Residue Replacements in a Minibinder Against a SnoaL-like Domain-Containing Protein

The surface covered by this binder is a largely nonpolar face of the target, a SnoaL-like domain-containing protein. Beta strands supply most of it, offering methionine, leucine, valine and alanine side chains, while loops and strand edges add charged groups and exposed backbone. The binder is a 68-residue minibinder that lays two helices and an N-terminal loop across this face. No laboratory measurements were used: the structures and the effects on binding are all computed predictions.

Target sequence: MTTQQIADRLVELCRKGDFETAQKELYDESIVTIEPVETENFEKETRGLPAILSKGKKFYNMVETVYAITVSDPIVASHAIAFVLSMDLKMKEKDRINMAELCVYETRDGKVIYEHFFM
Starting binder sequence: MFIEPSNKEEAYEDFEKFMNKLKEEIKISDPELKEQFIKIAILALEVFNKNFPDIKIDIEEGKKLLKQ

Predicted structure:
Amino acid sequence: MTTQQIADRLVELCRKGDFETAQKELYDESIVTIEPVETENFEKETRGLPAILSKGKKFYNMVETVYAITVSDPIVASHAIAFVLSMDLKMKEKDRINMAELCVYETRDGKVIYEHFFM
Amino acid sequence: MFIEPSNKEEAYEDFEKFMNKLKEEIKISDPELKEQFIKIAILALEVFNKNFPDIKIDIEEGKKLLKQ
């Protein structure tokens, strides 16, 4: 897959909220993910596809309701992909939030090898 | 993944480093690639302003700085 093809597929799946399929289909086994901050529940850096999938399941189990997902059109520059992901959601035992993140990906050999989230 | 904004300083440092990296890529890129990096930088500024409205960066001034 080209970087543009990966970007289009990634946005398609994210718009459906199908983050697990996107990770399984598009991420390299040695993927590295960086969050904007470390929190009580999530480390700043996660390495390897099994760990990233486990992190996704942990996050999913913390969500009570997803009201909306919005994903901007992707921008491709060289091997980099960027778009905005916004979610309106209610976490268990917390107030409803509406937050946006800039999602930046790097590709190599038809796979995503690096994922960095910014706020 | 959404993260609580309680750690603004850490998030700001990552954002600043990313913007500096984009500025360097813009300087060395041909016109077509430069345009795409500028689009990413503008998108990053828009996200930052949404999440940190008390700081807020003037996007038009940011565009000028990116094109220097």

In the starting design, binder helix 1 set Phe18 against target Leu102, Val104 and Phe118, and its Asp14 paired with target Lys44. Helix 2 laid Leu43 and Val47 over target Val84 and Leu102. Each mutant below was made from the running best and took its place only if predicted to bind better.

The first mutant was Glu10Gln + Phe18Ala. Binder Glu10 had packed on target Val37 and formed a salt bridge with target Lys44; Phe18 filled the nonpolar patch of Leu102, Val104 and Phe118. The pair was predicted to impair binding severely, so the starting design remained the running best. The model gave no trustworthy placement for the mutant, so its new contacts are unknown. Alanine is probably too small to cover the patch that phenylalanine had filled.

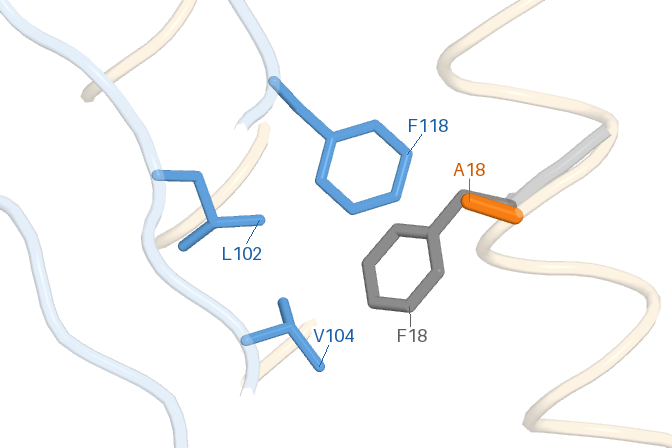
Phe18Ala laid onto the earlier pose, with the old side chain in gray, the new one in orange and target Leu102, Val104 and Phe118 in blue. Each close-up shows one of several predicted models, with close polar atoms joined by dashes; the text counts only contacts that most of the models share.

Next came Phe15Leu + Gln36Ile. Phe15 had only grazed target Phe118 and Met119, whereas Gln36 packed on Ile75 and Ala77 and its side chain hydrogen-bonded to the backbone of Val76. Binding was again predicted to be much weaker, and the running best stood. Ile36 merely skimmed the same strand, and Leu15 held no lasting contact. Isoleucine cannot replace glutamine's side-chain hydrogen bond, a likely part of the loss, though the two replacements were not separated.

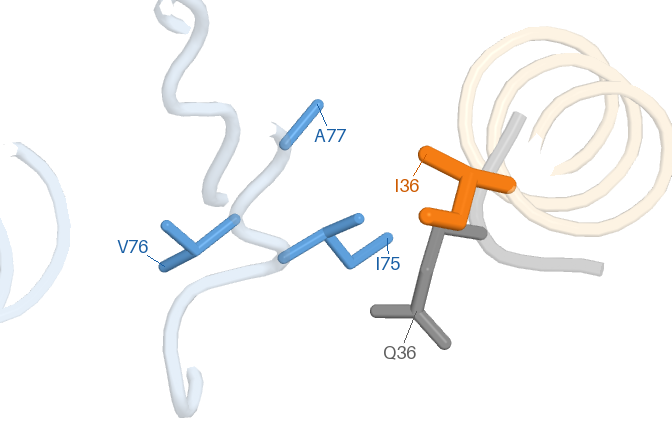
Gln36Ile beside target Ile75, Val76 and Ala77.

The third mutant combined Glu4Arg + Phe37Tyr. Glu4, in the N-terminal loop, had no lasting target contact; Phe37, on helix 2, packed on target Ala77. This mutant was predicted to improve binding and became the running best. Tyr37 still packed on Ala77, Arg4 still touched nothing steadily, and the unchanged Glu10 gained a side-chain hydrogen bond to the backbone of target Glu38. These contacts do not show which replacement helped, or why.

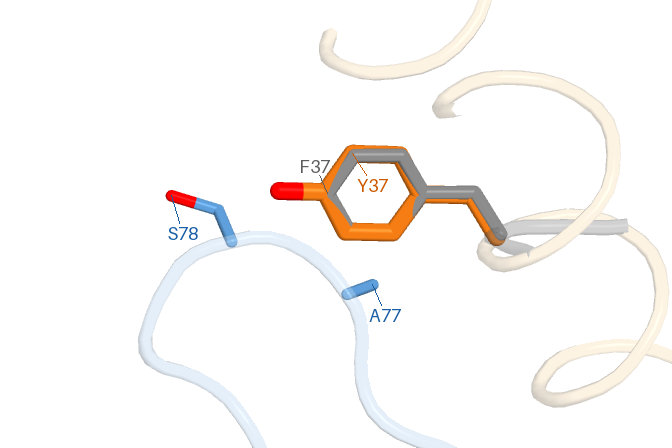
Phe37Tyr near target Ala77 and Ser78.

Asn7Tyr + Asn51Ile followed. Asn7 packed on target Val37 and hydrogen-bonded to the backbone of Glu38, while Asn51, near the end of helix 2, packed on Met119 and hydrogen-bonded to the backbone of Ala100. The predicted effect was a large loss of binding, and the running best was kept. No reliable pose was available to show new contacts. Isoleucine has no side-chain group to renew the hydrogen bond at Ala100, which may have contributed.

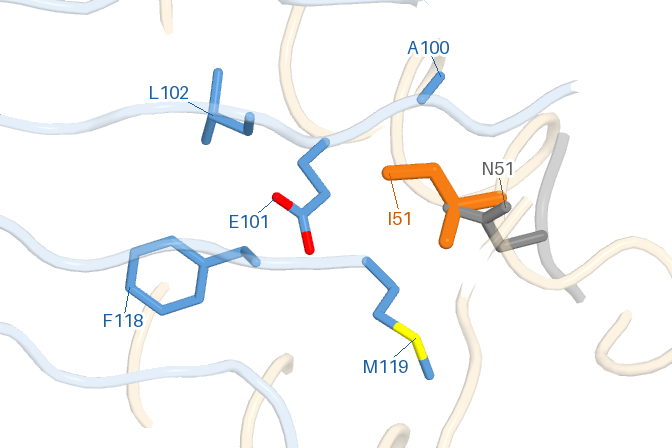
Asn51Ile laid onto the earlier pose, with target Ala100, Glu101, Leu102, Phe118 and Met119.

In the mutant Tyr37Arg + Ile40Met, both changes fell on helix 2. Tyr37 packed on target Ala77, and Ile40 on Ile75 and Ala82. Binding was predicted to suffer badly, leaving the running best unchanged. The new pose could not be trusted. Arginine brings a positive charge to a nonpolar spot, a plausible cause, but methionine's share is unknown.

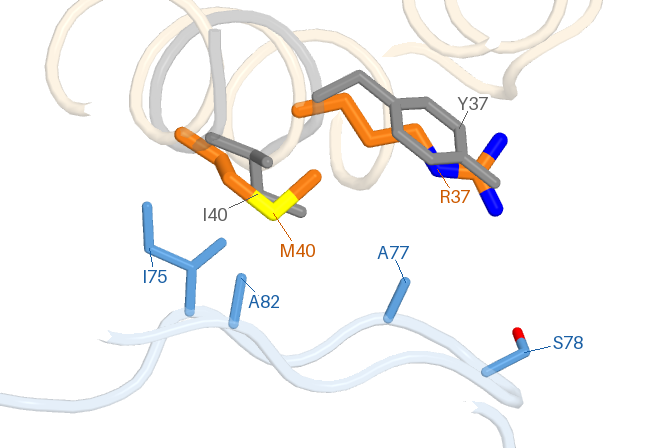
Tyr37Arg and Ile40Met beside target Ile75, Ala77, Ser78 and Ala82.

Asn7Ile + Glu10Tyr changed two neighbors of target Val37. Both old residues packed on that valine, and both side chains hydrogen-bonded to the backbone of Glu38. The prediction was essentially level with the running best, which was retained. Ile7 still packed on Val37, Tyr10 just brushed it, and both hydrogen bonds were gone. The added nonpolar surface may have made up for them.

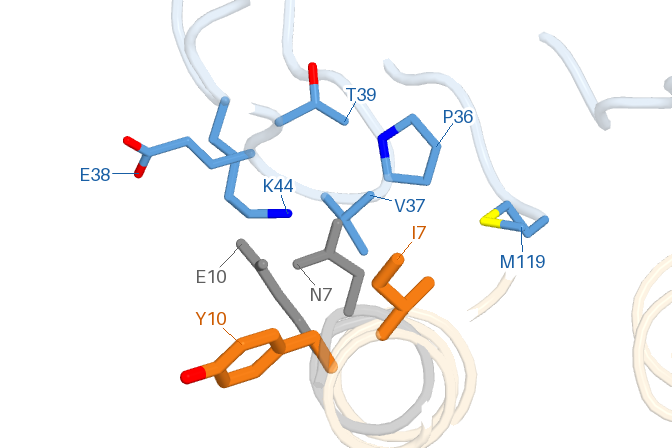
Asn7Ile and Glu10Tyr around target Pro36, Val37, Glu38, Thr39, Lys44 and Met119.

The next mutant was Arg4Met + Val47Arg. Arg4 had no steady contact, but Val47 sat in the middle of the helix 2 interface, packing on target Val84, Glu101, Leu102 and Met119. Binding was predicted to be greatly impaired, so the running best carried on. The model did not settle on a dependable pose. A long, charged arginine probably fits poorly where a small nonpolar side chain had been.

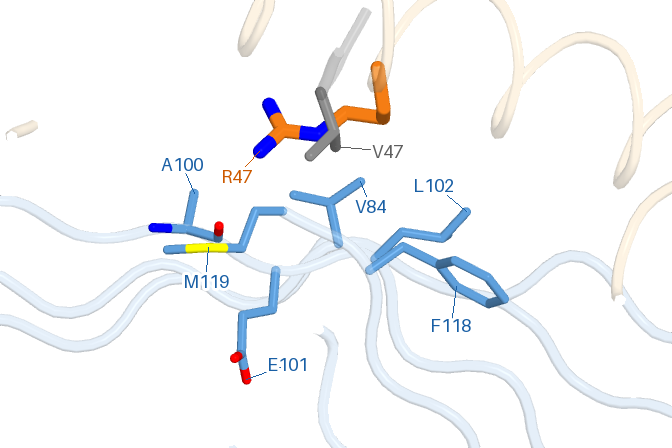
Val47Arg facing target Val84, Ala100, Glu101, Leu102, Phe118 and Met119.

Asn7Arg + Phe18Arg put two positive charges on the binder. Asn7 had its contacts with Val37 and the Glu38 backbone, and Phe18 its nonpolar patch of Leu102, Val104 and Phe118. A severe loss of binding was predicted, and the running best remained. Arg7 kept the hydrogen bond to Glu38, but Arg18 packed only on Phe118, and binder Asp14 lost its hydrogen bond to target His116. Charge is likely a poor match for the patch under residue 18.

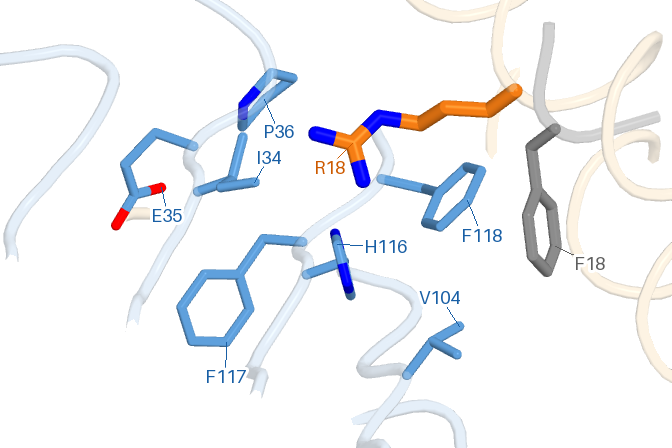
Phe18Arg near target Ile34, Glu35, Pro36, Val104, His116, Phe117 and Phe118.

Ile3Val + Val47Lys returned to position 47. Ile3, in the N-terminal loop, packed on target Met119; Val47 still covered Val84, Glu101, Leu102 and Met119. This mutant, too, was predicted to bind far more weakly, and the running best was unchanged. Its contacts could not be read with confidence. Lysine, like arginine, would bring charge into mostly nonpolar surroundings.

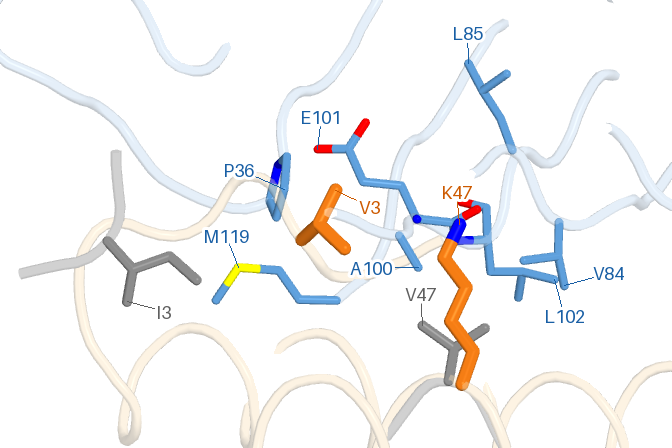
Ile3Val and Val47Lys laid onto the earlier pose, with target Pro36, Val84, Leu85, Ala100, Glu101, Leu102 and Met119.

Phe18Ile + Tyr37Phe kept both positions nonpolar. Phe18 packed on Leu102, Val104 and Phe118, and Tyr37 on Ala77. The predicted loss of binding was large, and the running best held its place. No firm pose emerged. Because Phe37 had already been present in the starting design, the loss of phenylalanine's aromatic ring at position 18 is the likelier cause, though this pair does not prove it.

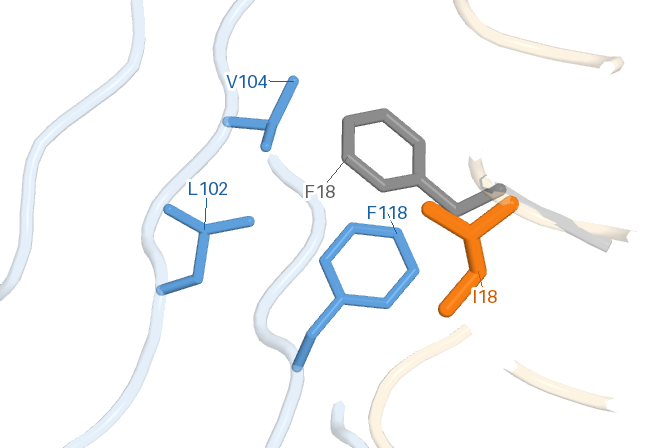
Phe18Ile laid onto the earlier pose, beside target Leu102, Val104 and Phe118.

Gln36Asn + Phe48His came next. Gln36 packed on target Ile75, Val76 and Ala77 and hydrogen-bonded to the Val76 backbone, while Phe48 just grazed Met119. The pair was predicted to improve binding and became the running best. Asn36 kept the hydrogen bond and its packing on Ile75 and Ala77; His48 still only grazed Met119. Asparagine's shorter side chain carries the same amide group, which fits the retained bond, but the contacts do not explain the gain.

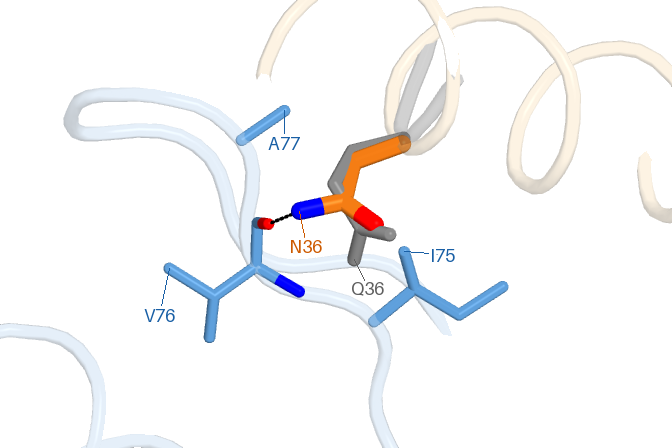
Gln36Asn with target Ile75, Val76 and Ala77.

The mutant Ile3Phe + Arg4Glu altered the N-terminal loop. Ile3 touched target Thr39 and Met99 lightly, and Arg4 skimmed Arg96, Ile97 and Met99. Predicted binding hardly moved, and the running best stayed. Phe3 packed on Met119 and Glu4 formed a salt bridge with target Lys94, but the neighboring Phe2 lost its packing on Leu85, Ser86 and Met99. Gains and losses may have canceled.

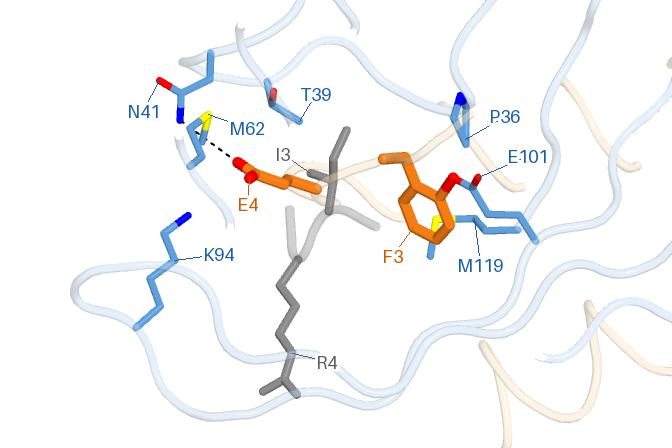
Ile3Phe and Arg4Glu near target Pro36, Thr39, Asn41, Met62, Lys94, Glu101 and Met119.

Arg4Glu + Ala11Val paired that glutamate with a change on helix 1. Arg4 had its light contacts, while Ala11 packed on Pro36 and Met119 and shared a backbone-to-backbone hydrogen bond with Pro36. The mutant was predicted to impair binding, though not drastically, and the running best stood. Val11 added packing on Val37, but its backbone bond was lost, as was Glu10's bond to Glu38; Glu4 found no steady partner. Valine's extra bulk may disturb this close contact.

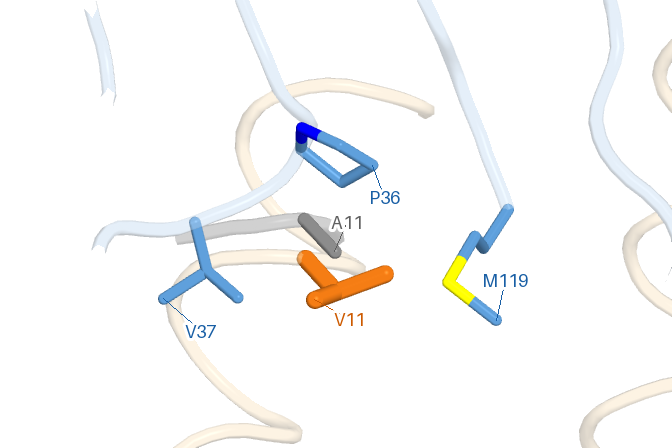
Ala11Val against target Pro36, Val37 and Met119.

In Phe2Ile + Ile3Phe, Phe2 had packed broadly on target Leu85, Ser86, Met87, Met99, Ala100 and Glu101, and Ile3 had touched Thr39 and Met99. The prediction was about equal to the running best, which was kept. Ile2 held no steady contact, while Phe3 packed on Met119. That new aromatic contact may have offset part of the loss.

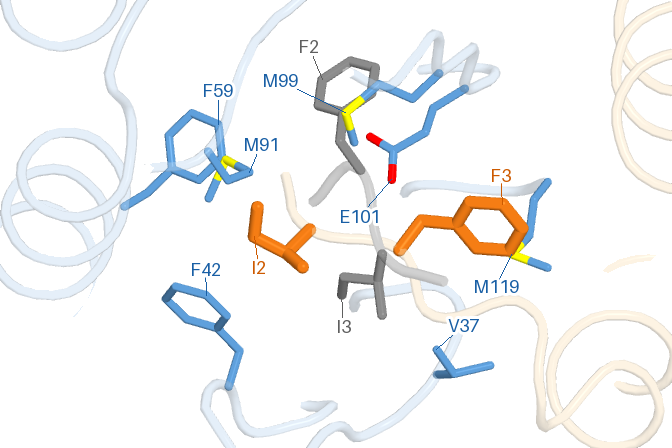
Phe2Ile and Ile3Phe near target Val37, Phe42, Phe59, Met91, Met99, Glu101 and Met119.

Ile3Phe + Pro5Ile changed the same loop. Ile3 made its light contacts, and Pro5 packed on target Val37. Binding was predicted to stay about the same, and the running best did not change. Neither new side chain held a steady contact, and Phe2 lost Leu85 and Ser86. The contacts alone do not explain why so little changed.

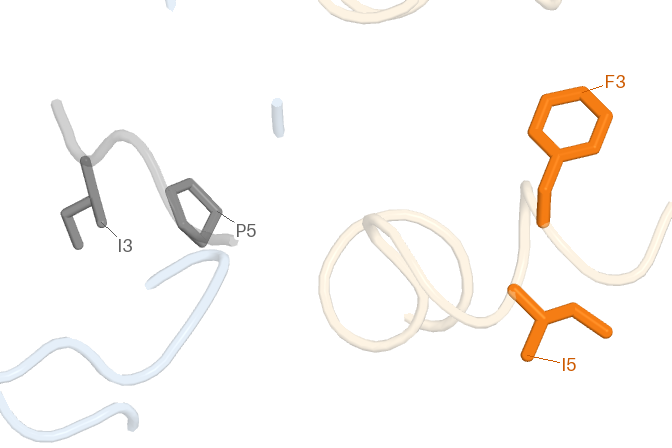
Ile3Phe and Pro5Ile, with the old binder laid onto the new pose and no target residue close enough to be drawn.

The last mutant was Ile3Phe + Ala11Val. Ile3 had its light touch on Thr39 and Met99, and Ala11 its packing and backbone bond at Pro36. Binding was predicted to be impaired, and the running best survived. Phe3 now packed on Thr39, Phe42, Phe59, Met62 and Met91, yet Val11 again lost the backbone bond, and Glu10 lost its bond to Glu38. The larger valine is the likelier problem, since Ile3Phe had made little difference in its other pairings.

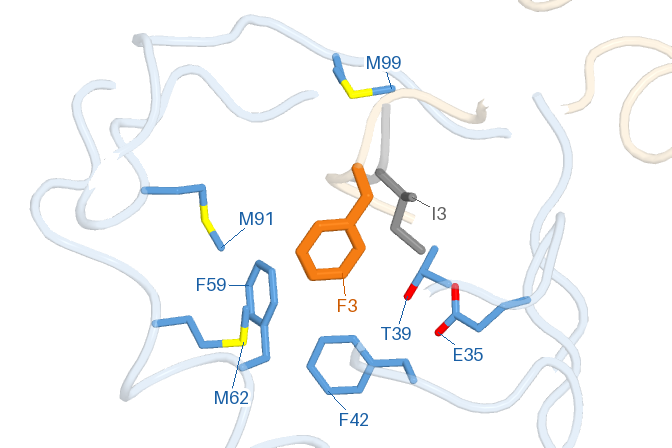
Ile3Phe among target Glu35, Thr39, Phe42, Phe59, Met62, Met91 and Met99.

The overall best was therefore the mutant carrying Glu4Arg, Gln36Asn, Phe37Tyr and Phe48His, predicted to bind far better than the starting design.

Final binder sequence: MFIRPSNKEEAYEDFEKFMNKLKEEIKISDPELKENYIKIAILALEVHNKNFPDIKIDIEEGKKLLKQ

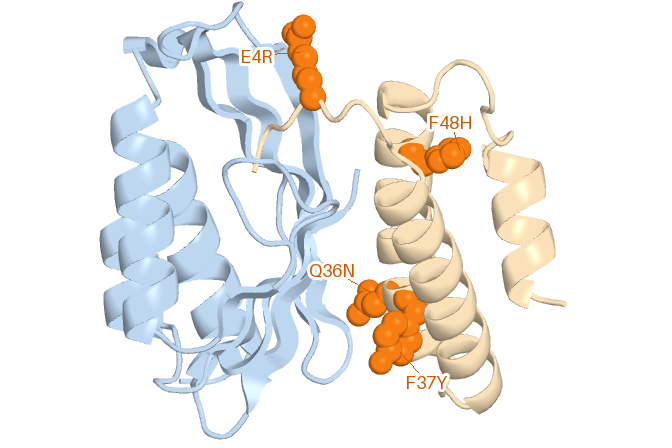
The whole final complex, target in pale blue and binder in pale orange, with the side chains that differ from the start as orange spheres.

For this target, the predictions favor a nonpolar core on the binder with a few well-placed polar groups around it. Position 18 appears to want phenylalanine against Leu102, Val104 and Phe118: alanine, isoleucine and arginine all came with large losses, although each had a partner. Position 47 favors a compact nonpolar side chain such as valine, and both positively charged replacements fared badly, again in pairs.

At position 36, a side chain that can hydrogen-bond to the Val76 backbone looks useful; asparagine and glutamine did so, and isoleucine did not. Position 37 seems to suit an aromatic residue over Ala77, with arginine a poor prospect. Position 11 is best left as alanine, since valine accompanied a loss with two different partners. Asn51, with its bond to the Ala100 backbone, is worth keeping, though its one test was shared.

The N-terminal loop looks more forgiving: replacements at positions 2, 3 and 5 could leave the prediction nearly level. The salt bridges from binder Asp14 to target Lys44 and from binder Lys21 to target Glu106 were never tested by replacement, so keeping them is only a sensible default. Above all, the predictions advise against placing charge on the nonpolar strands or giving up side-chain hydrogen bonds to exposed backbone without something in return.